# A nanobody against the anti-sigma B factor RsbW

The nanobody covered a largely helical surface of the anti-sigma B factor RsbW, where a cluster of aspartates lay beside a patch of hydrophobic side chains.

Target sequence: MDDYVKIDIPAKAEFVSLGRLALSGLLRSRGGYSEDALDDLKLALTEACSNSVRHAYDHDEGQVHLEFTVHSDRVTLLIRDEGGGFHEEDDDCPECRGFDGLHLAEGGMGMSIIRAVVDGFDLQKPNGGGTVLILTKHRDL

Starting nanobody: QVQLVETGGGLVQPGGSLRLSCTASGFTTRLLLVTWYRQAPGKQRELVAVILPKVGLTNYTDSVRGRFTISRDNTKNMVYLQMNSLKPEDTAVYYCNVFLSDSWGQGTQVTVSS

Predicted complex (target, then binder):
């Protein structure tokens, strides 16, 4: 019996926390994941969304599409953006938004972090642009 | 709740060394990512170094790579930033931060001048 959640968030730093909240709520209600596993997944999600926020900075107005699928033995996170474009300069403190961990992707650091904390990692570049990142974490309880 | 205190700053001559410490109250194995940032007067806060202790992953901004080393003492609730070959452009207030922390410490001042 699989549970499934799909959520679209604006490609902005302040909305990544909504994605983390939805993921945490889903997994806590289902059970099967330790606090360490939840922390790993929150970190992976944050870094994945950070890459998409950087893409939307080039795109102006993009969204990040999140799909969480809870299988009997694992959870799969799908993070997708459309790529291309840019956005207007923001009055928010960019330094403060980056300190949420969203801009640790500079120099490829974010992908290394993601790979270090998940069990499965698949990066796809669909025709027409954008990026699809598929992450898998096995249940540990 | 994690609370962070930075220490070890001071005045040092160019080419000198300092070791900064970050003490994290309530710091546990659940707190995965620890970062050092710095902010020079009139400039935006910038990333300096990051450590993911669970797997030993570290990284640095280009301007400090090879000169600074981030580390964690697993037997203590502390993270260090060893700063060698200091330059005047390293002058800043240095802050540590933990993943998803919503507050900052007061930081520790590093001044590199003769």
């Amino acid at each position: 019996m699989d549970d499934y959640v799909k959520i679209d968030i604006p490609a902005k730093a302040e909305f990544v926390s909504l994605g983390r909240l939805a993921l945490s709520g889903l997994l806590r209600s289902r059970g099967g994941y330790s606090e360490d596993a939840l922390d790993d997944l929150k970190l992976a999600l944050t870094e994945a969304c950070s890459n998409s926020v950087r893409h939307a900075y080039d795109h102006d107005e993009g969204q990040v599409h999140l799909e969480f699928t809870v299988h009997s033995d694992r959870v799969t996170l799908l993070i997708r953006d459309e790529g291309g474009g840019f956005h207007e300069e923001d009055d928010d403190c960019p330094e403060c938004r980056g300190f949420d961990g969203l801009h640790l992707a500079e120099g490829g650091m974010g992908m290394s972090i993601i790979r270090a904390v998940v069990d499965g990692f698949d990066l796809q570049k669909p025709n027409g642009g954008g990026t699809v990142l598929i992450l898998t974490k096995h249940r540990d309880l | 709740q994690v609370q962070l205190v930075e220490t070890g700053g001071g005045l040092v001559q160019p080419g000198g060394s300092l070791r900064l410490s970050c003490t994290a109250s309530g710091f546990t194995t659940r707190l995965l990512l620890v970062t050092w940032y710095r902010q020079a007067p009139g400039k935006q806060r910038e990333l300096v170094a990051v450590i993911l202790p669970k797997v030993g992953l570290t990284n640095y901004t280009d301007s400090v790579r090879g000169r600074f080393t981030i580390s964690r003492d697993n037997t203590k609730n502390m993270v260090y930033l060893q700063m060698n070959s200091l330059k005047p452009e390293d002058t800043a207030v240095y802050y540590c931060n933990v993943f998803l922390s919503d507050s900052w410490g007061q930081g520790t001042q590093v001044t590199v001048s003769s």

Residues are numbered sequentially along each chain, not by an antibody scheme. Initially, binder Arg30 and Lys54 formed salt bridges with target Asp39 and Asp40, respectively. Binder Phe99 lay against target Lys42, Leu43 and Thr46, while Val50, Leu57 and Asn59 of CDR2 gathered around target Met109.

All structures and effects on binding came from computation rather than experiment. Each design was made by substitution in the best nanobody so far, called the reference, and compared with it.

## 1. Ser101 to Val

Changing Ser101 to Val in CDR3 was predicted to be beneficial, and this design became the reference. Neither residue touched the target steadily. The pose shifted, but no direct contact explained the gain.

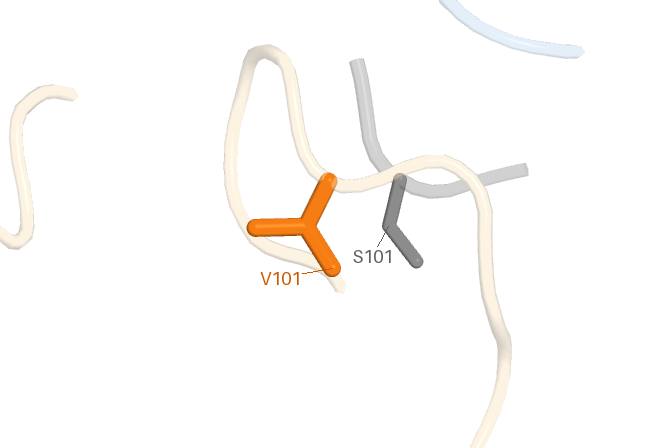
Ser101 to Val, with the old side chain gray and the new one orange; target residues, blue in close-ups, are too distant to appear here. Throughout, dashed lines are the polar contacts of just the one model drawn; the discussion ignores those that don't recur across predictions.

## 2. Thr29 to Ser

Thr29 to Ser in CDR1 was predicted to be neutral and was not kept. Threonine had no steady contact, and serine only grazed target Asp39. Binder Arg30 lost its salt bridge to Asp39, and binder Leu47 left target Glu106, with no evident net cost.

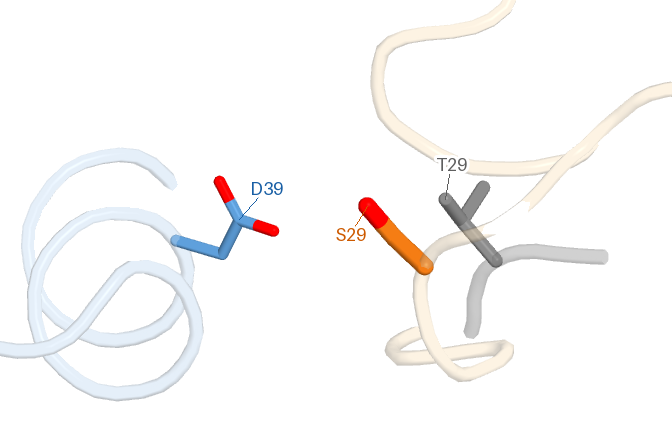
Thr29 to Ser, with target Asp39.

## 3. Leu31 to Pro and Lys54 to Gly

With Leu31 to Pro and Lys54 to Gly, predicted affinity was far lower. Position 31 had no steady contact either way, while Gly54 replaced the salt bridge to target Asp40 with a backbone hydrogen bond. The shifted pose brought new contacts but separated binder Val50 and Leu57 from target Met109. Proline restricts a backbone and glycine loosens it, so either could have reshaped its loop.

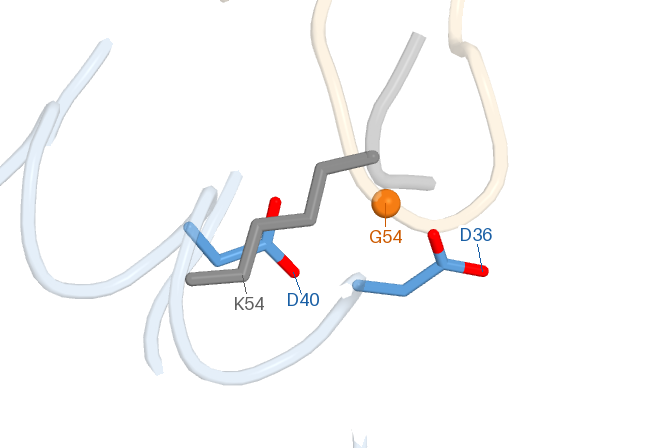
Lys54 to Gly near target Asp36 and Asp40, with the old binder superposed on the new pose.

## 4. Leu57 to Gly

Leu57 to Gly in CDR2 was predicted to impair binding severely. Leucine had rested against target Met109, Ser112 and Ile113, whereas glycine held no steady contact. Binder Asn59 also lost Met109. Although binder Leu52 reached Ile113 in the shifted pose, this apparently could not replace the lost hydrophobic packing.

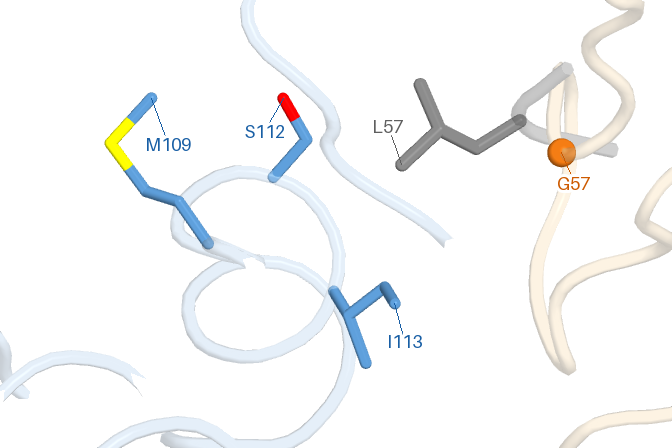
Leu57 to Gly, with target Met109, Ser112 and Ile113.

## 5. Thr29 to Ser and Lys54 to Gly

Combining Thr29 to Ser with Lys54 to Gly was predicted to be tolerated, without displacing the reference. Ser29 brushed target Asp39, and binder Arg30 again lost its salt bridge. Removing Lys54 ended both an attraction to target Asp40 and a close approach to the like-charged target Lys137, effects that may have cancelled. This tolerance pointed to Pro31, alone or with Gly54, as the likely problem in design 3.

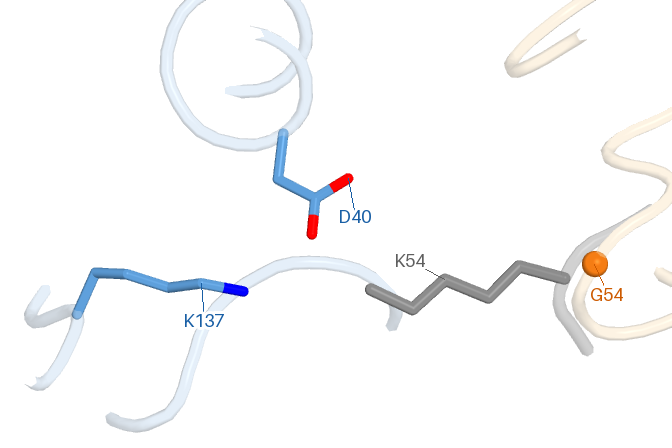
Lys54 to Gly, with target Asp40 and Lys137.

## 6. Thr28 to Lys and Pro53 to Ala

The design carrying Thr28 to Lys and Pro53 to Ala ranked higher and became the reference. Neither position contacted the target steadily, before or after. The pose shifted: binder Arg30 left target Asp39 and was now paired with Asp36 and Asp40, binder Leu100 reached Asp39, and binder Val50 met the target's Phe99. The benefit was presumably indirect and could not be assigned to either substitution.

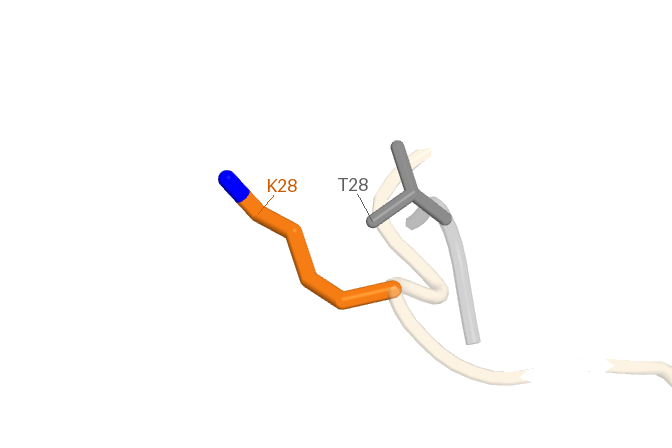
Thr28 to Lys, with the old binder superposed on the new pose and no target residue near enough to show.

## 7. Arg30 to Thr and Phe99 to Asp

Together, Arg30 to Thr and Phe99 to Asp were predicted to be strongly deleterious. The nanobody could no longer be placed reliably. Arginine had formed salt bridges with target Asp36 and Asp40, and the phenyl ring had covered target Lys42, Leu43 and Thr46. Trading that ring for a carboxylate near acidic residues was plausibly costly, although the two substitutions were not separated.

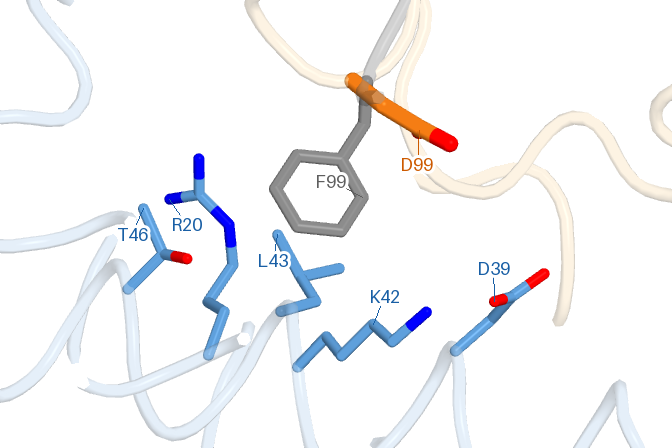
Phe99 to Asp, superposed on the earlier pose, with target Arg20, Asp39, Lys42, Leu43 and Thr46.

## 8. Leu52 to Val

Shortening Leu52 to Val in CDR2 gave much lower predicted affinity. Leucine had spanned target Ile113 and Val117, but valine reached only Ile113, and the pose shifted. Both residues are hydrophobic, so this site seemed to need leucine's length and shape as well.

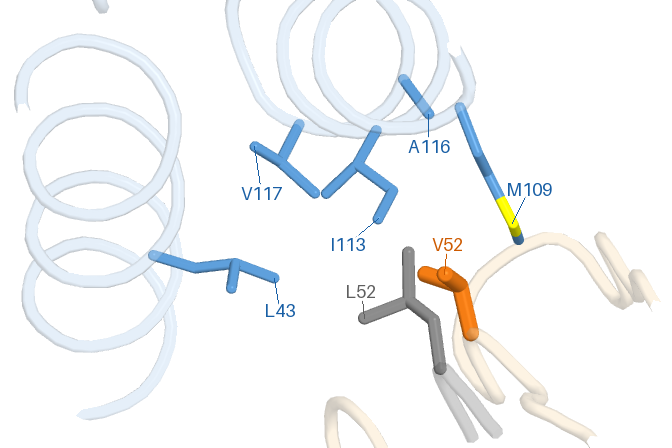
Leu52 to Val, with target Leu43, Met109, Ile113, Ala116 and Val117.

## 9. Arg30 to Asn and Asn59 to Met

Arg30 to Asn with Asn59 to Met was predicted to impair binding. Asn30 made hydrogen bonds to target Asp36 and Asp39 in place of arginine's salt bridges. Met59 kept target Met109 and added Ile113, but binder Leu57 lost Met109 as the pose moved. The longer side chain may have competed with Leu57, though either substitution could have been responsible.

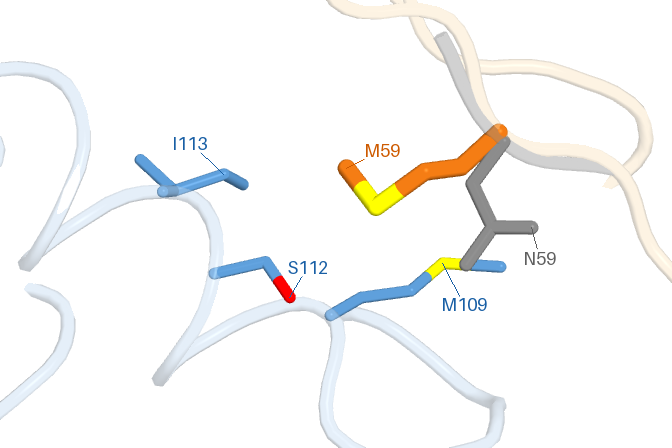
Asn59 to Met near target Met109, Ser112 and Ile113, with the old binder superposed on the new pose.

## 10. Asn59 to Met and Phe99 to Leu

Pairing Asn59 to Met with Phe99 to Leu was predicted to be highly damaging. No dependable pose emerged, so the new contacts were unknown. Leucine may have been too small to replace the ring over target Lys42, Leu43 and Thr46, but the change beside target Met109 could also have contributed.

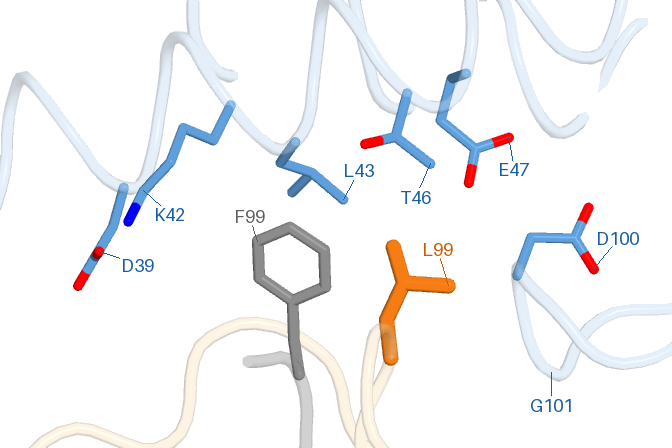
Phe99 to Leu, with target residues including Lys42, Leu43, Thr46 and Glu47.

## 11. Arg30 to Glu

The charge reversal Arg30 to Glu left predicted affinity about the same, and the reference stood. The salt bridges to target Asp36 and Asp40 vanished, and glutamate sat near the like-charged Asp36. The pose adjusted, bringing binder Thr29 against target Glu35. Surface salt bridges often yield little net energy because water competes for the charges, which may explain this tolerance.

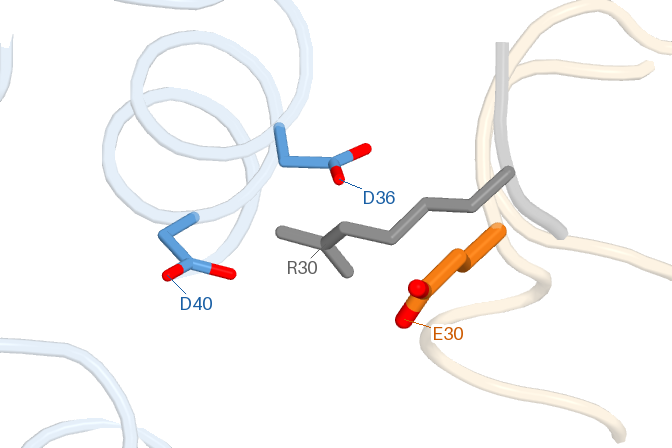
Arg30 to Glu, with target Asp36 and Asp40.

## 12. Arg30 to Thr and Leu57 to Tyr

With Arg30 to Thr and Leu57 to Tyr, the design ranked far lower. Thr30 scarcely reached target Asp36. Tyr57 only skimmed target Met109 and Ile113, whereas leucine had sat against Met109 and Ser112. Since position 30 had tolerated charge reversal, a poorly fitting tyrosine was the likelier cause, though it was not tested alone.

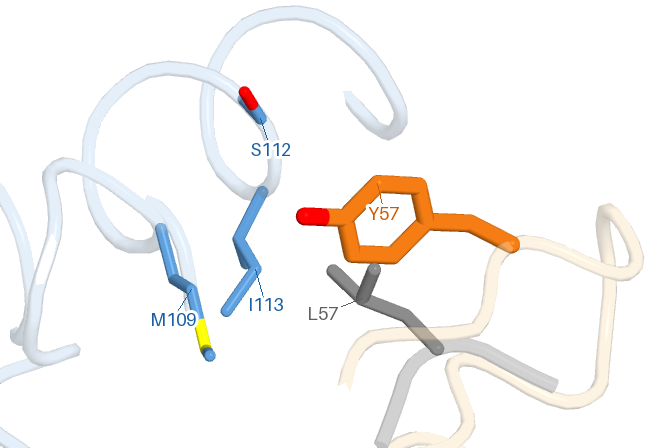
Leu57 to Tyr, with target Met109, Ser112 and Ile113.

## 13. Thr29 to Ser and Lys54 to Gly

Applied to the current reference, Thr29 to Ser and Lys54 to Gly were predicted to improve binding, and both were carried forward. Ser29 formed a hydrogen bond to target Asp39, which threonine had only grazed. Gly54 gave up the salt bridge to target Asp40 but removed a positive charge near target Lys137. The same pair had been neutral in design 5, so the intervening substitutions at 28 and 53 may have positioned the loops to benefit.

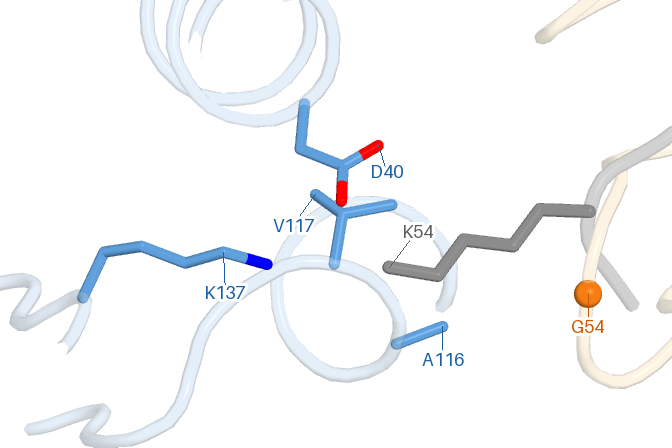
Lys54 to Gly, with target Asp40, Ala116, Val117 and Lys137.

## 14. Ser29 to Arg and Leu100 to Gln

Ser29 to Arg plus Leu100 to Gln was predicted to be neutral and was not adopted. Arg29 replaced the hydrogen bond to target Asp39 with a salt bridge and leaned on target Glu35. Gln100 stayed against Asp39 and added a hydrogen bond, but lost leucine's contact with target Lys42. The polar gains may have balanced the lost packing.

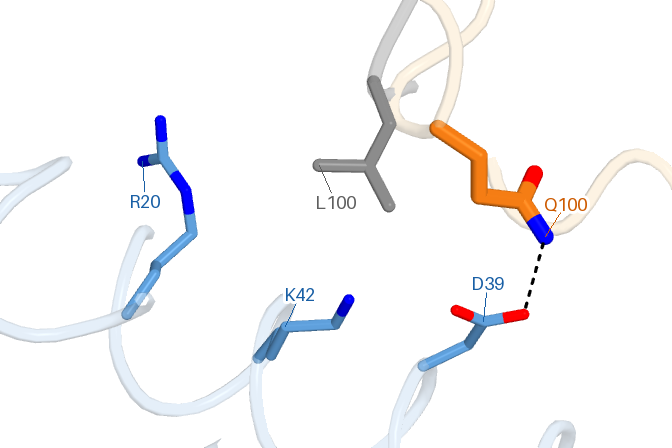
Leu100 to Gln, with target Arg20, Asp39 and Lys42.

## 15. Leu100 to Pro

Leu100 to Pro in CDR3 was predicted to be severely deleterious. The packing against target Asp39 and Lys42 disappeared, leaving a glancing contact with target Arg20. Proline lacks leucine's reach and may also have constrained the backbone beside binder Phe99.

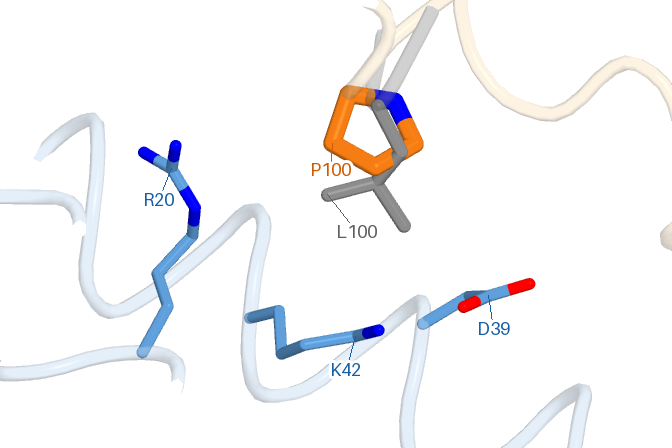
Leu100 to Pro, with target Arg20, Asp39 and Lys42.

## 16. Leu52 to Phe and Phe99 to Met

The combination of Leu52 to Phe and Phe99 to Met ranked far lower, and its binding geometry was uncertain. Phenylalanine may have crowded leucine's site on target Ile113 and Val117, or flexible methionine may have poorly replaced the flat ring on target Lys42, Leu43 and Thr46. Keeping both positions hydrophobic was evidently insufficient.

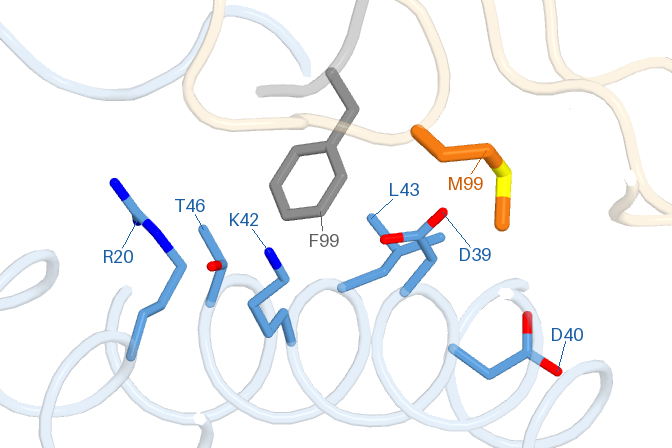
Phe99 to Met, with target residues including Lys42, Leu43 and Thr46.

## 17. Leu33 to Tyr and Asn59 to Gln

After Leu33 to Tyr and Asn59 to Gln, predicted affinity was much lower. Position 33 still touched target Leu43 and Ile113, and position 59 still touched target Met109, so the contacts did not explain the loss. The pose shifted, perhaps to accommodate the larger side chains.

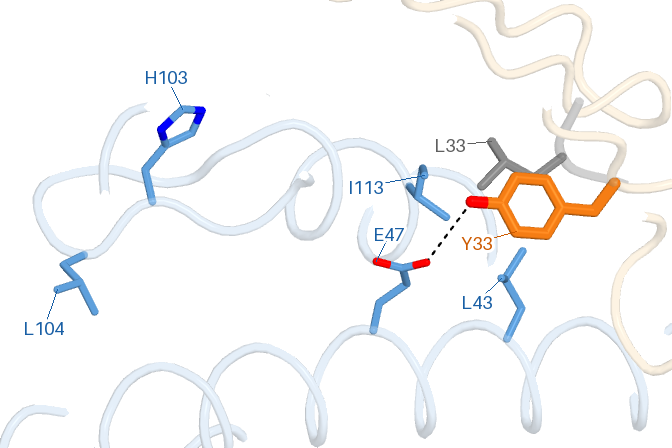
Leu33 to Tyr, with target Leu43, Glu47, His103, Leu104 and Ile113.

## What RsbW wants from a binder

Design 13 was the best overall, ranking far above the start with a confidently predicted interface. It carried Thr28 to Lys, Thr29 to Ser, Pro53 to Ala, Lys54 to Gly and Ser101 to Val.

Final nanobody: QVQLVETGGGLVQPGGSLRLSCTASGFKSRLLLVTWYRQAPGKQRELVAVILAGVGLTNYTDSVRGRFTISRDNTKNMVYLQMNSLKPEDTAVYYCNVFLVDSWGQGTQVTVSS

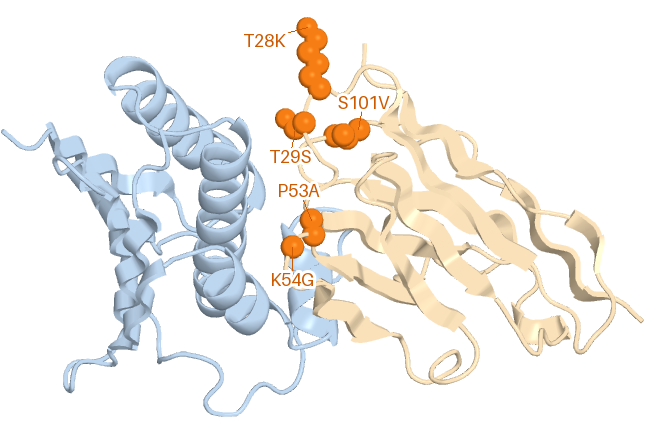
The final complex, with the target pale blue, the binder pale orange and side chains that differ from the start as orange spheres.

The predictions favored preserving the hydrophobic centre while adjusting the loops around it. The clearest preferences were for binder Leu52 on target Ile113 and Val117, and binder Leu57 on target Met109 and Ser112. Paired substitutions suggested, less directly, keeping an aromatic ring at binder position 99 over target Lys42, Leu43 and Thr46, a leucine at 33 against target Leu43 and Ile113, and a compact asparagine at 59 beside target Met109.

At the acidic edge, the predictions favored binder Ser29, hydrogen-bonded to target Asp39, together with Gly54, while positive charge at position 30 appeared dispensable. They disfavored shortening Leu52 or Leu57, placing proline at 100 and probably at 31, and swapping central hydrophobic residues for others of a different shape.